# A nanobody interface with a PqqA binding protein

The target is a PqqA binding protein from Acetobacteraceae, or possibly one domain of it. The site combines an exposed strand, a neighboring helical face and the adjoining loops. Everything said here about structures and binding comes from computational prediction rather than measurement.

Target sequence: MTPLTEQDSPGFTRGYRLQHDKVRDQWLIQAPERALIADPIAAIVLQLLDGKRSVASIIDELCSRFDAPRETIAHDVMALLSGLIEKRVLRL

Starting nanobody: QVQLVESGGGVVQAGGSLRLSCAASGSKLKILIMAWYRQAPGNVRRLVAAIDAETGATNYEDSVRGRFTISRDNAENTVSLQMNSLKPEDTAIYYCNVIELSDNKFFNIESWGQGTQVTVSS

Here is the predicted structure of the unmutated complex.
Amino acid sequence: MTPLTEQDSPGFTRGYRLQHDKVRDQWLIQAPERALIADPIAAIVLQLLDGKRSVASIIDELCSRFDAPRETIAHDVMALLSGLIEKRVLRL
Amino acid sequence: QVQLVESGGGVVQAGGSLRLSCAASGSKLKILIMAWYRQAPGNVRRLVAAIDAETGATNYEDSVRGRFTISRDNAENTVSLQMNSLKPEDTAIYYCNVIELSDNKFFNIESWGQGTQVTVSS
């Protein structure tokens, strides 16, 4: 119910972790009963989550890596993270 | 959440055949890929064969091409692996793998079966 802001620093909820499957070169979130295979952009965002970095800092980092408007990057980052917070994969 | 139930493993002599089966039940999402992986002791889990659930396109590891056939029964959401001309190096735990299309644009959902042992004796 709490809306995500760019000043928040989300982290993984207990029982969820980011893993790199080196054999398939895929990043995934390991959940108790399944894995969520991240697309390439989501994988980059999730690797920057350490519970200390703000969402704004993550967005700014992506802006330095990708030639896209900040508004577009912010929209996608906020949608990704808000969805994971709603599902309690991440927490504030 | 999809539940995967594997069957058909066992012990067989070299040159023999086995048919593995995996039933995918409880899926609420579109299945994109069904596959078989295997893991020999001390090794990583490796792809054996995969089938695209929509097109029927298949992909095989080179060492099994011509000997193994993956197939899917669309009505039952079952994937099978026919293994012919088995060799001792085919000995491994075989795992069923399913990838479903998520309603989240950033992710797909991967599920694994519990594994079934295949042992090929010489």
């Amino acid at each position: 119910m709490t809306p995500l802001t760019e000043q928040d620093s989300p982290g993984f909820t207990r029982g969820y972790r980011l893993q790199h499957d080196k054999v398939r070169d895929q990043w995934l979130i390991q959940a108790p009963e399944r894995a969520l295979i991240a697309d390439p952009i989501a994988a980059i965002v999730l690797q920057l989550l350490d519970g200390k970095r703000s969402v704004a800092s993550i967005i700014d980092e992506l802006c330095s890596r990708f030639d896209a408007p900040r508004e577009t990057i912010a929209h996608d980052v906020m949608a990704l993270l808000s969805g994971l917070i709603e599902k309690r994969v991440l927490r504030l | 959440q999809v539940q995967l139930v594997e069957s058909g493993g066992g012990v067989v002599q070299a040159g023999g055949s086995l048919r593995l089966s995996c039933a995918a039940s409880g899926s609420k999402l579109k299945i994109l890929i069904m596959a078989w992986y295997r893991q020999a002791p001390g090794n990583v889990r490796r792809l054996v064969a995969a089938i695209d659930a929509e097109t029927g396109a298949t992909n095989y590891e080179d060492s099994v091409r011509g000997r193994f056939t993956i197939s899917r029964d669309n009505a039952e959401n079952t994937v099978s692996l026919q293994m012919n001309s088995l060799k001792p190096e085919d000995t491994a735990i075989y795992y069923c793998n399913v990838i479903e299309l998520s309603d989240n644009k950033f992710f797909n959902i991967e599920s694994w079966g519990q594994g079934t042992q295949v042992t090929v004796s010489s």

Residues are numbered sequentially along each chain, without an antibody numbering scheme. The binder's CDR3 runs alongside the target's R34–A38 strand, making backbone hydrogen bonds to A35, I37 and the loop residue D39. Each design is compared with the best so far, called the working design.

## CDR3 and the hydrophobic patch

The substitution F107H underperforms in silico. The binder's F107 lies against target I29, L36, A38, L46, L80 and L84, a nonpolar patch between strand and helices, whereas the variant cannot be placed reliably. Histidine probably suits this patch poorly because its ring nitrogens need hydrogen-bond partners.

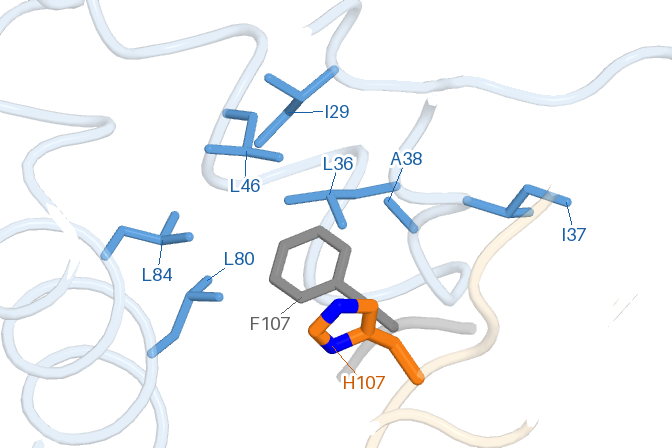
F107H overlaid on the earlier pose near target I29, L36, L80 and L84, with the old side chain gray, the new one orange and target residues blue. Here and below, any dashes link polar atoms that lie close in one sampled model; the discussion ignores those that don't recur across predictions.

F106L+F107Y ranks worse. The binder's F106 normally rests on target A42, D76, A79 and L80, and the variant has no dependable pose. Losing that ring or bringing a hydroxyl into the nonpolar patch could each be costly, but this design cannot separate the two.

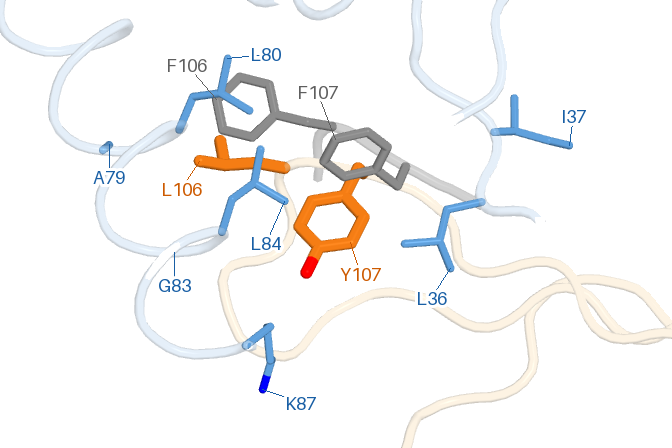
F106L+F107Y near target L36, I37, A79, L80 and L84.

The calculation disfavors K105N+F107P and leaves its placement uncertain. Asparagine lacks the charge behind the binder's K105 salt bridge to target D76. Proline offers far less nonpolar surface than phenylalanine and constrains the backbone, so either change may be responsible.

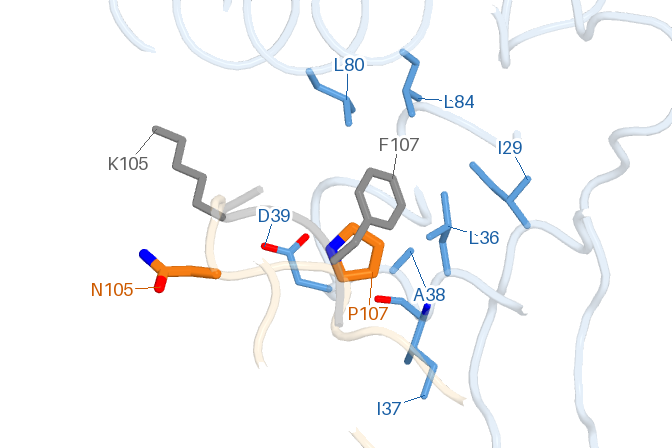
K105N+F107P overlaid on the earlier pose near target I29, L36, D39 and L80.

K105N+E110V comes out behind in the prediction, also without a settled pose. The binder's E110 forms a salt bridge with target R24, hydrogen-bonds to the A35 backbone and touches I37. These substitutions remove the charges for both the D76 and R24 bridges, a plausible combined cause.

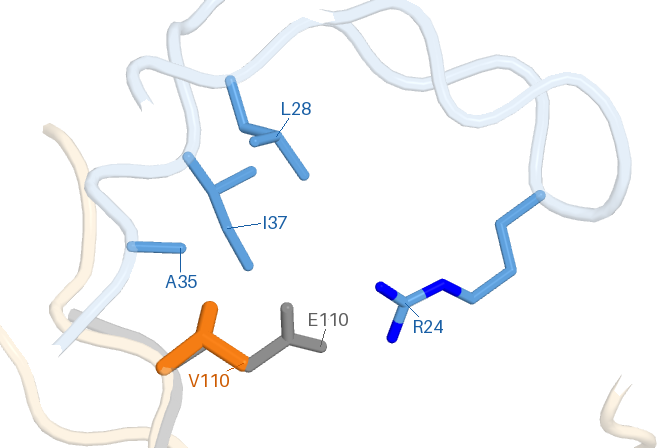
E110V overlaid on the earlier pose near target R24, L28, A35 and I37.

## The strand edge and the helical face

With N108I, the modelled interface deteriorates. The binder's N108 pairs with target I37 through a backbone hydrogen bond, which isoleucine could in principle retain, yet no reliable pose emerges. The contacts do not explain this result.

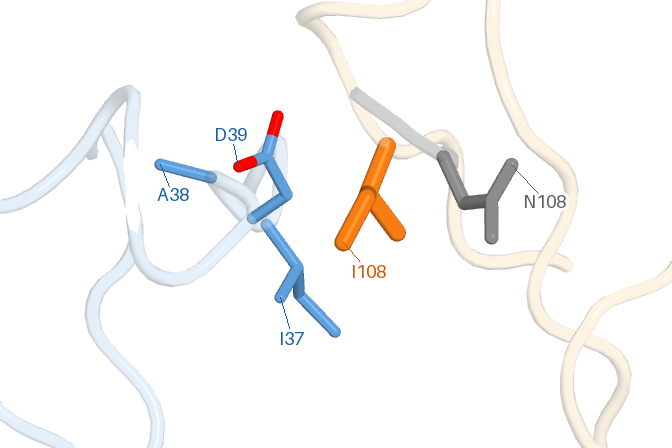
N108I beside target I37, A38 and D39.

F106L on its own ranks worse. The original residue hydrogen-bonds to the backbone of target D39 while its ring covers the helical surface around A79 and L80. The leucine variant is not placed with confidence, suggesting that this surface needs a broader, flatter side chain.

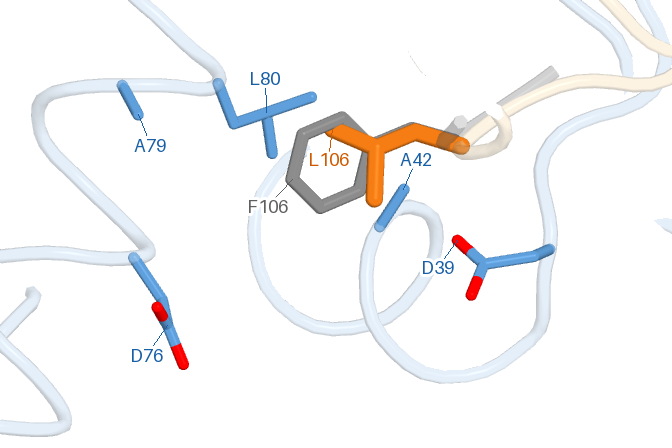
F106L near target D39, A42, D76, A79 and L80.

N108L is disfavored by the calculation, and its pairing with target I37 can no longer be established. Leucine branches farther from the backbone than isoleucine, so the shared result may reflect nonpolar character more than a particular shape.

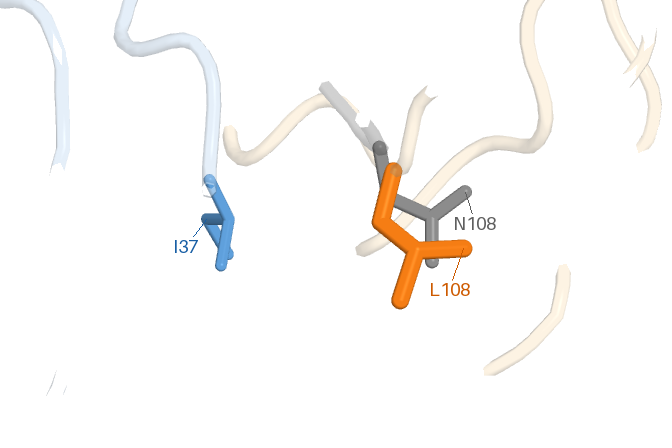
N108L overlaid on the earlier pose beside target I37.

K105R outperforms the working design in silico and is carried forward. Both lysine and arginine form the salt bridge with target D76. Arginine's guanidinium group may engage the carboxylate with better geometry, although the contacts themselves show no difference.

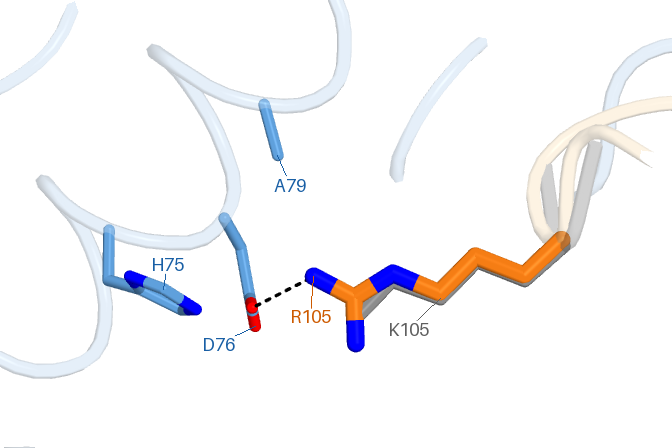
K105R near target H75, D76 and A79.

N108L, now added to the design containing R105, ranks far worse. The backbone pairing with target I37 again gives way to an uncertain pose. Arginine at binder position 105 evidently does not make leucine acceptable here.

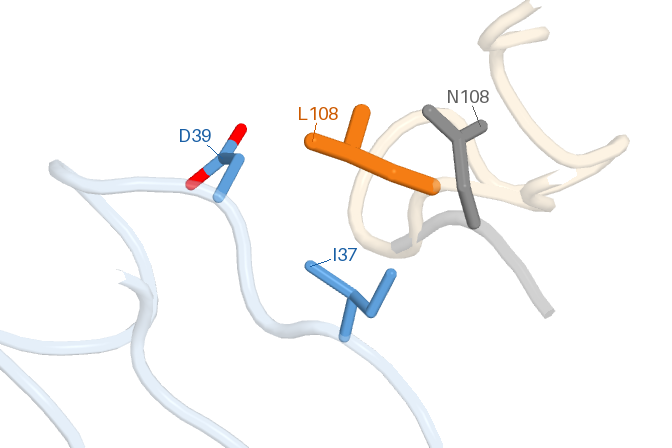
N108L beside target I37 and D39.

## CDR2 and the middle of the interface

T55S ranks about the same and is not retained. Neither threonine nor serine at this CDR2 position makes a persistent target contact, consistent with the small effect of removing a methyl group.

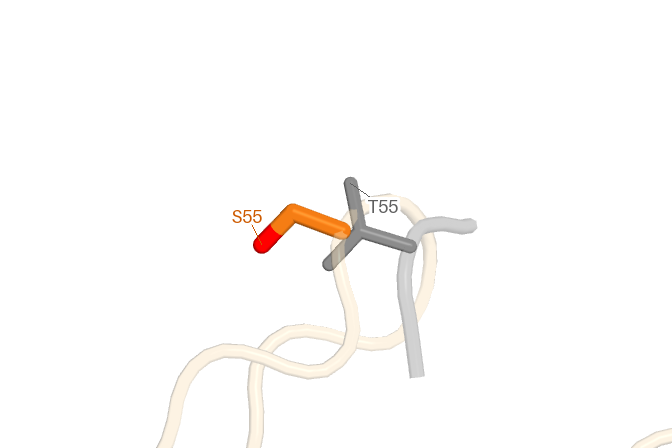
T55S, with no target residue close enough to be drawn.

F107L+N108R comes out ahead in the prediction and becomes the working design. The binder's L107 keeps contact with target L36, A38, L80 and L84 but gives up the phenylalanine's reach to I29, I37, A42 and L46. R108 preserves the backbone bond to target I37.

Elsewhere, binder D103 gains a salt bridge with target K87, N104 hydrogen-bonds to the L80 backbone, and I109 reaches L36. Binder I99 loosens its contact with target I37, and F106 leaves A42. A smaller hydrophobic side chain may let the loop settle differently, but neither substitution can be credited alone.

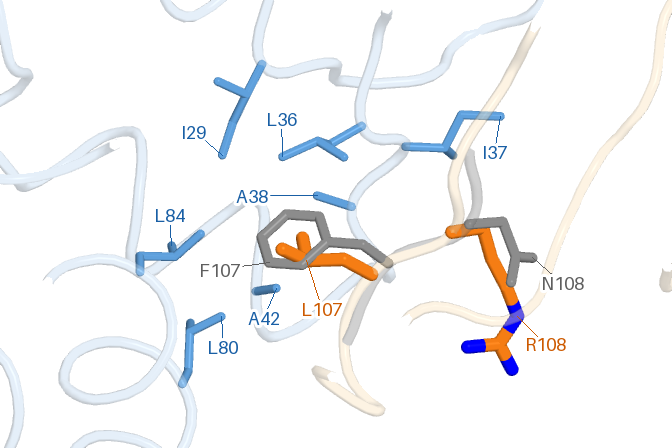
F107L+N108R near target I29, L36, I37, A38, L80 and L84.

I109T underperforms in silico. The binder's isoleucine contacts target R34 and L36, while threonine keeps only R34. The shorter, more polar side chain probably sacrifices useful hydrophobic contact with L36.

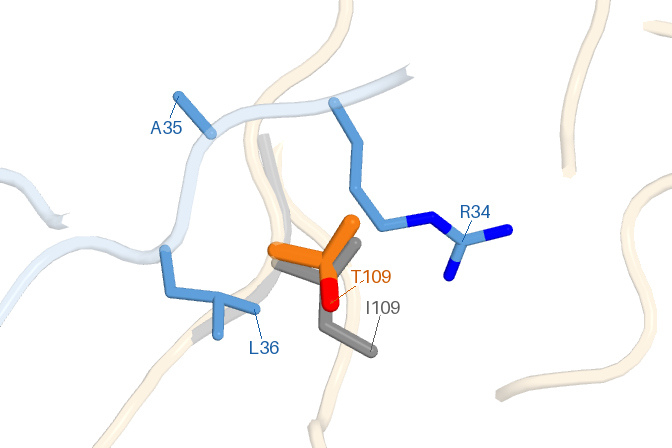
I109T beside target R34, A35 and L36.

I99V leaves the modelled interface essentially unchanged, and the working design keeps isoleucine. The binder's I99 only grazes target I37 at this stage, and valine makes no lasting contact. So marginal an interaction seems to contribute little.

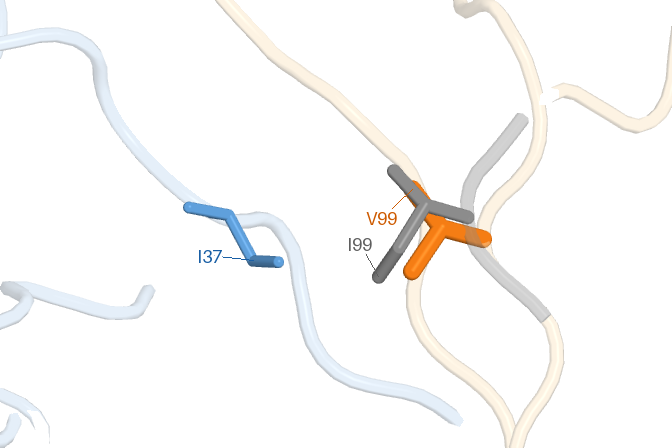
I99V near target I37.

## The strand beside R24 and R34

R108Y+E110Y ranks far worse and yields no trustworthy pose. Both binder positions had paired with the target backbone, at I37 and A35, and E110 also bridged to R24. The lost charges or the bulky rings could account for the decline, though their effects are not separable.

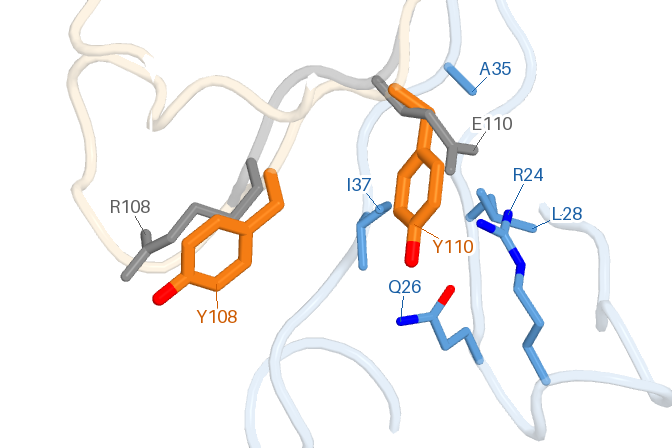
R108Y+E110Y overlaid on the earlier pose near target R24, L28, A35 and I37.

With E110D the modelled interface improves, and the substitution joins the working design. Aspartate keeps the salt bridge to target R24, the backbone bond to A35 and the contact with I37, while adding close contact with A35. Binder I99 again rests against target I37, although binder Y37 loses a hydrogen bond to R24. The shorter acid may allow a snugger fit along the strand without sacrificing charge pairing.

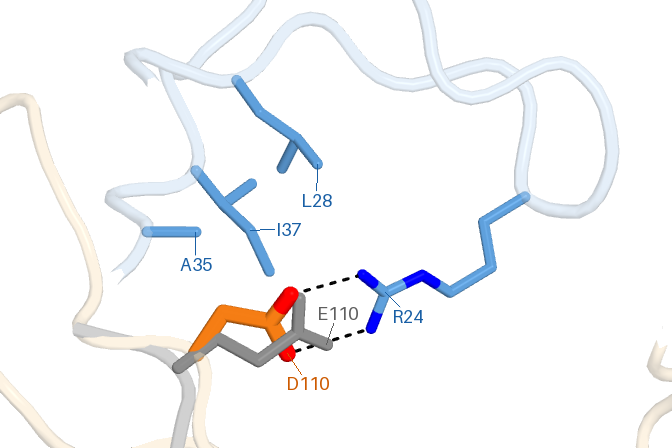
E110D near target R24, L28, A35 and I37.

I109K comes out far behind in the prediction. The binder's I109 now only brushes target R34, A35 and L36, yet the lysine variant cannot be positioned reliably. A positive charge beside R34 and the nonpolar L36 is a likely liability, in keeping with the result for threonine.

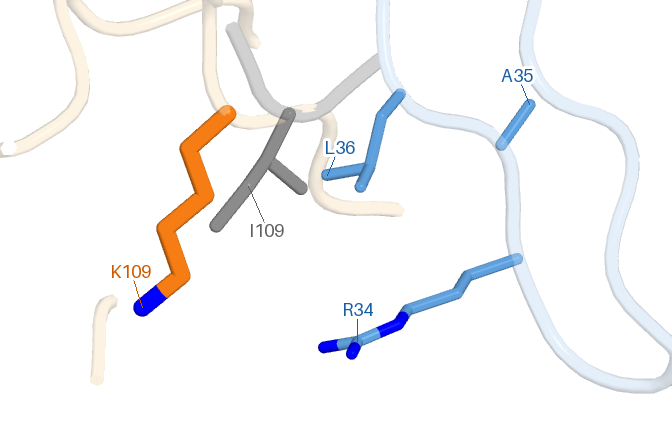
I109K beside target R34, A35 and L36.

N104P+D110F is strongly disfavored by the calculation, with no well-defined pose. The binder's N104 has only glancing contact with target L80, G83 and L84, but proline could distort the loop. Phenylalanine cannot reproduce the D110 salt bridge with target R24. Either substitution, or both, may explain the result.

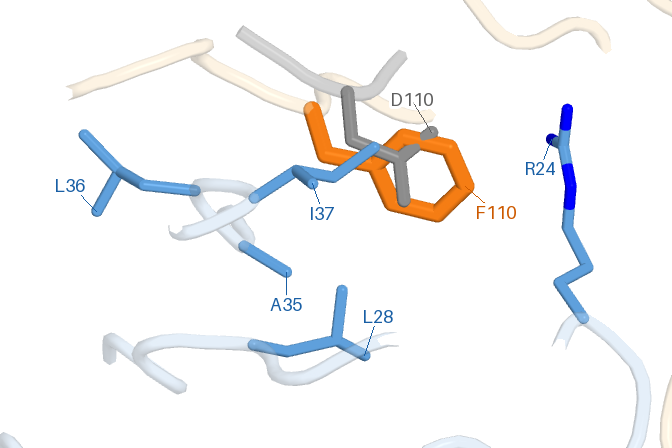
D110F near target R24, L28, A35, L36 and I37.

## The interface as a whole

The best design overall carries K105R+F107L+N108R+E110D. It ranks far better than the starting nanobody, although its predicted interface is only moderately confident.

Final nanobody: QVQLVESGGGVVQAGGSLRLSCAASGSKLKILIMAWYRQAPGNVRRLVAAIDAETGATNYEDSVRGRFTISRDNAENTVSLQMNSLKPEDTAIYYCNVIELSDNRFLRIDSWGQGTQVTVSS

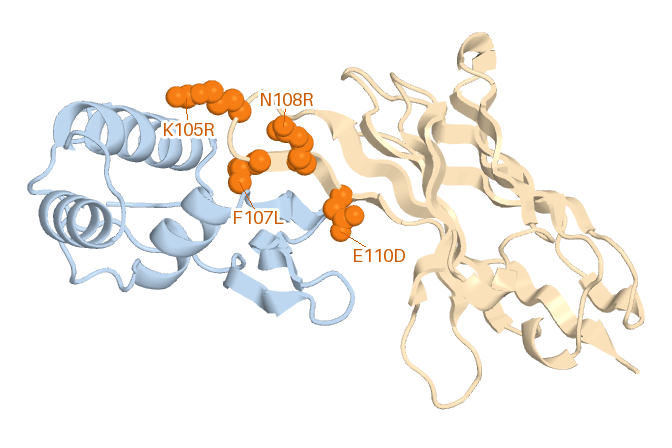
The final complex, with the target pale blue, the binder pale orange and the side chains that differ from the start as orange spheres.

The predictions favor a CDR3 that pairs its backbone with target A35, I37 and D39 and sets nonpolar side chains between complementary charges. Binder position 106 is best served by phenylalanine over target A79 and L80. Position 107 suits a hydrophobic residue against L36, A38 and L84, with leucine favored when accompanied by R108. Position 108 accommodates asparagine or, in that pairing, arginine, and position 109 does best with isoleucine.

Around this core, the calculations prefer arginine at binder position 105 opposite target D76 and aspartate at 110 opposite R24. Binder D103 adds a salt bridge to K87, and framework residues Y37, V44 and W112 lie against the target's V23–R24 loop. Conservative changes at binder positions 55 and 99 matter little.

The predictions argue against leucine at 106, histidine at 107, isoleucine or leucine at 108, and threonine or lysine at 109. They also disfavor every design that removes the charge at 105 or 110 or introduces proline into CDR3, although those changes appear only in combination with others.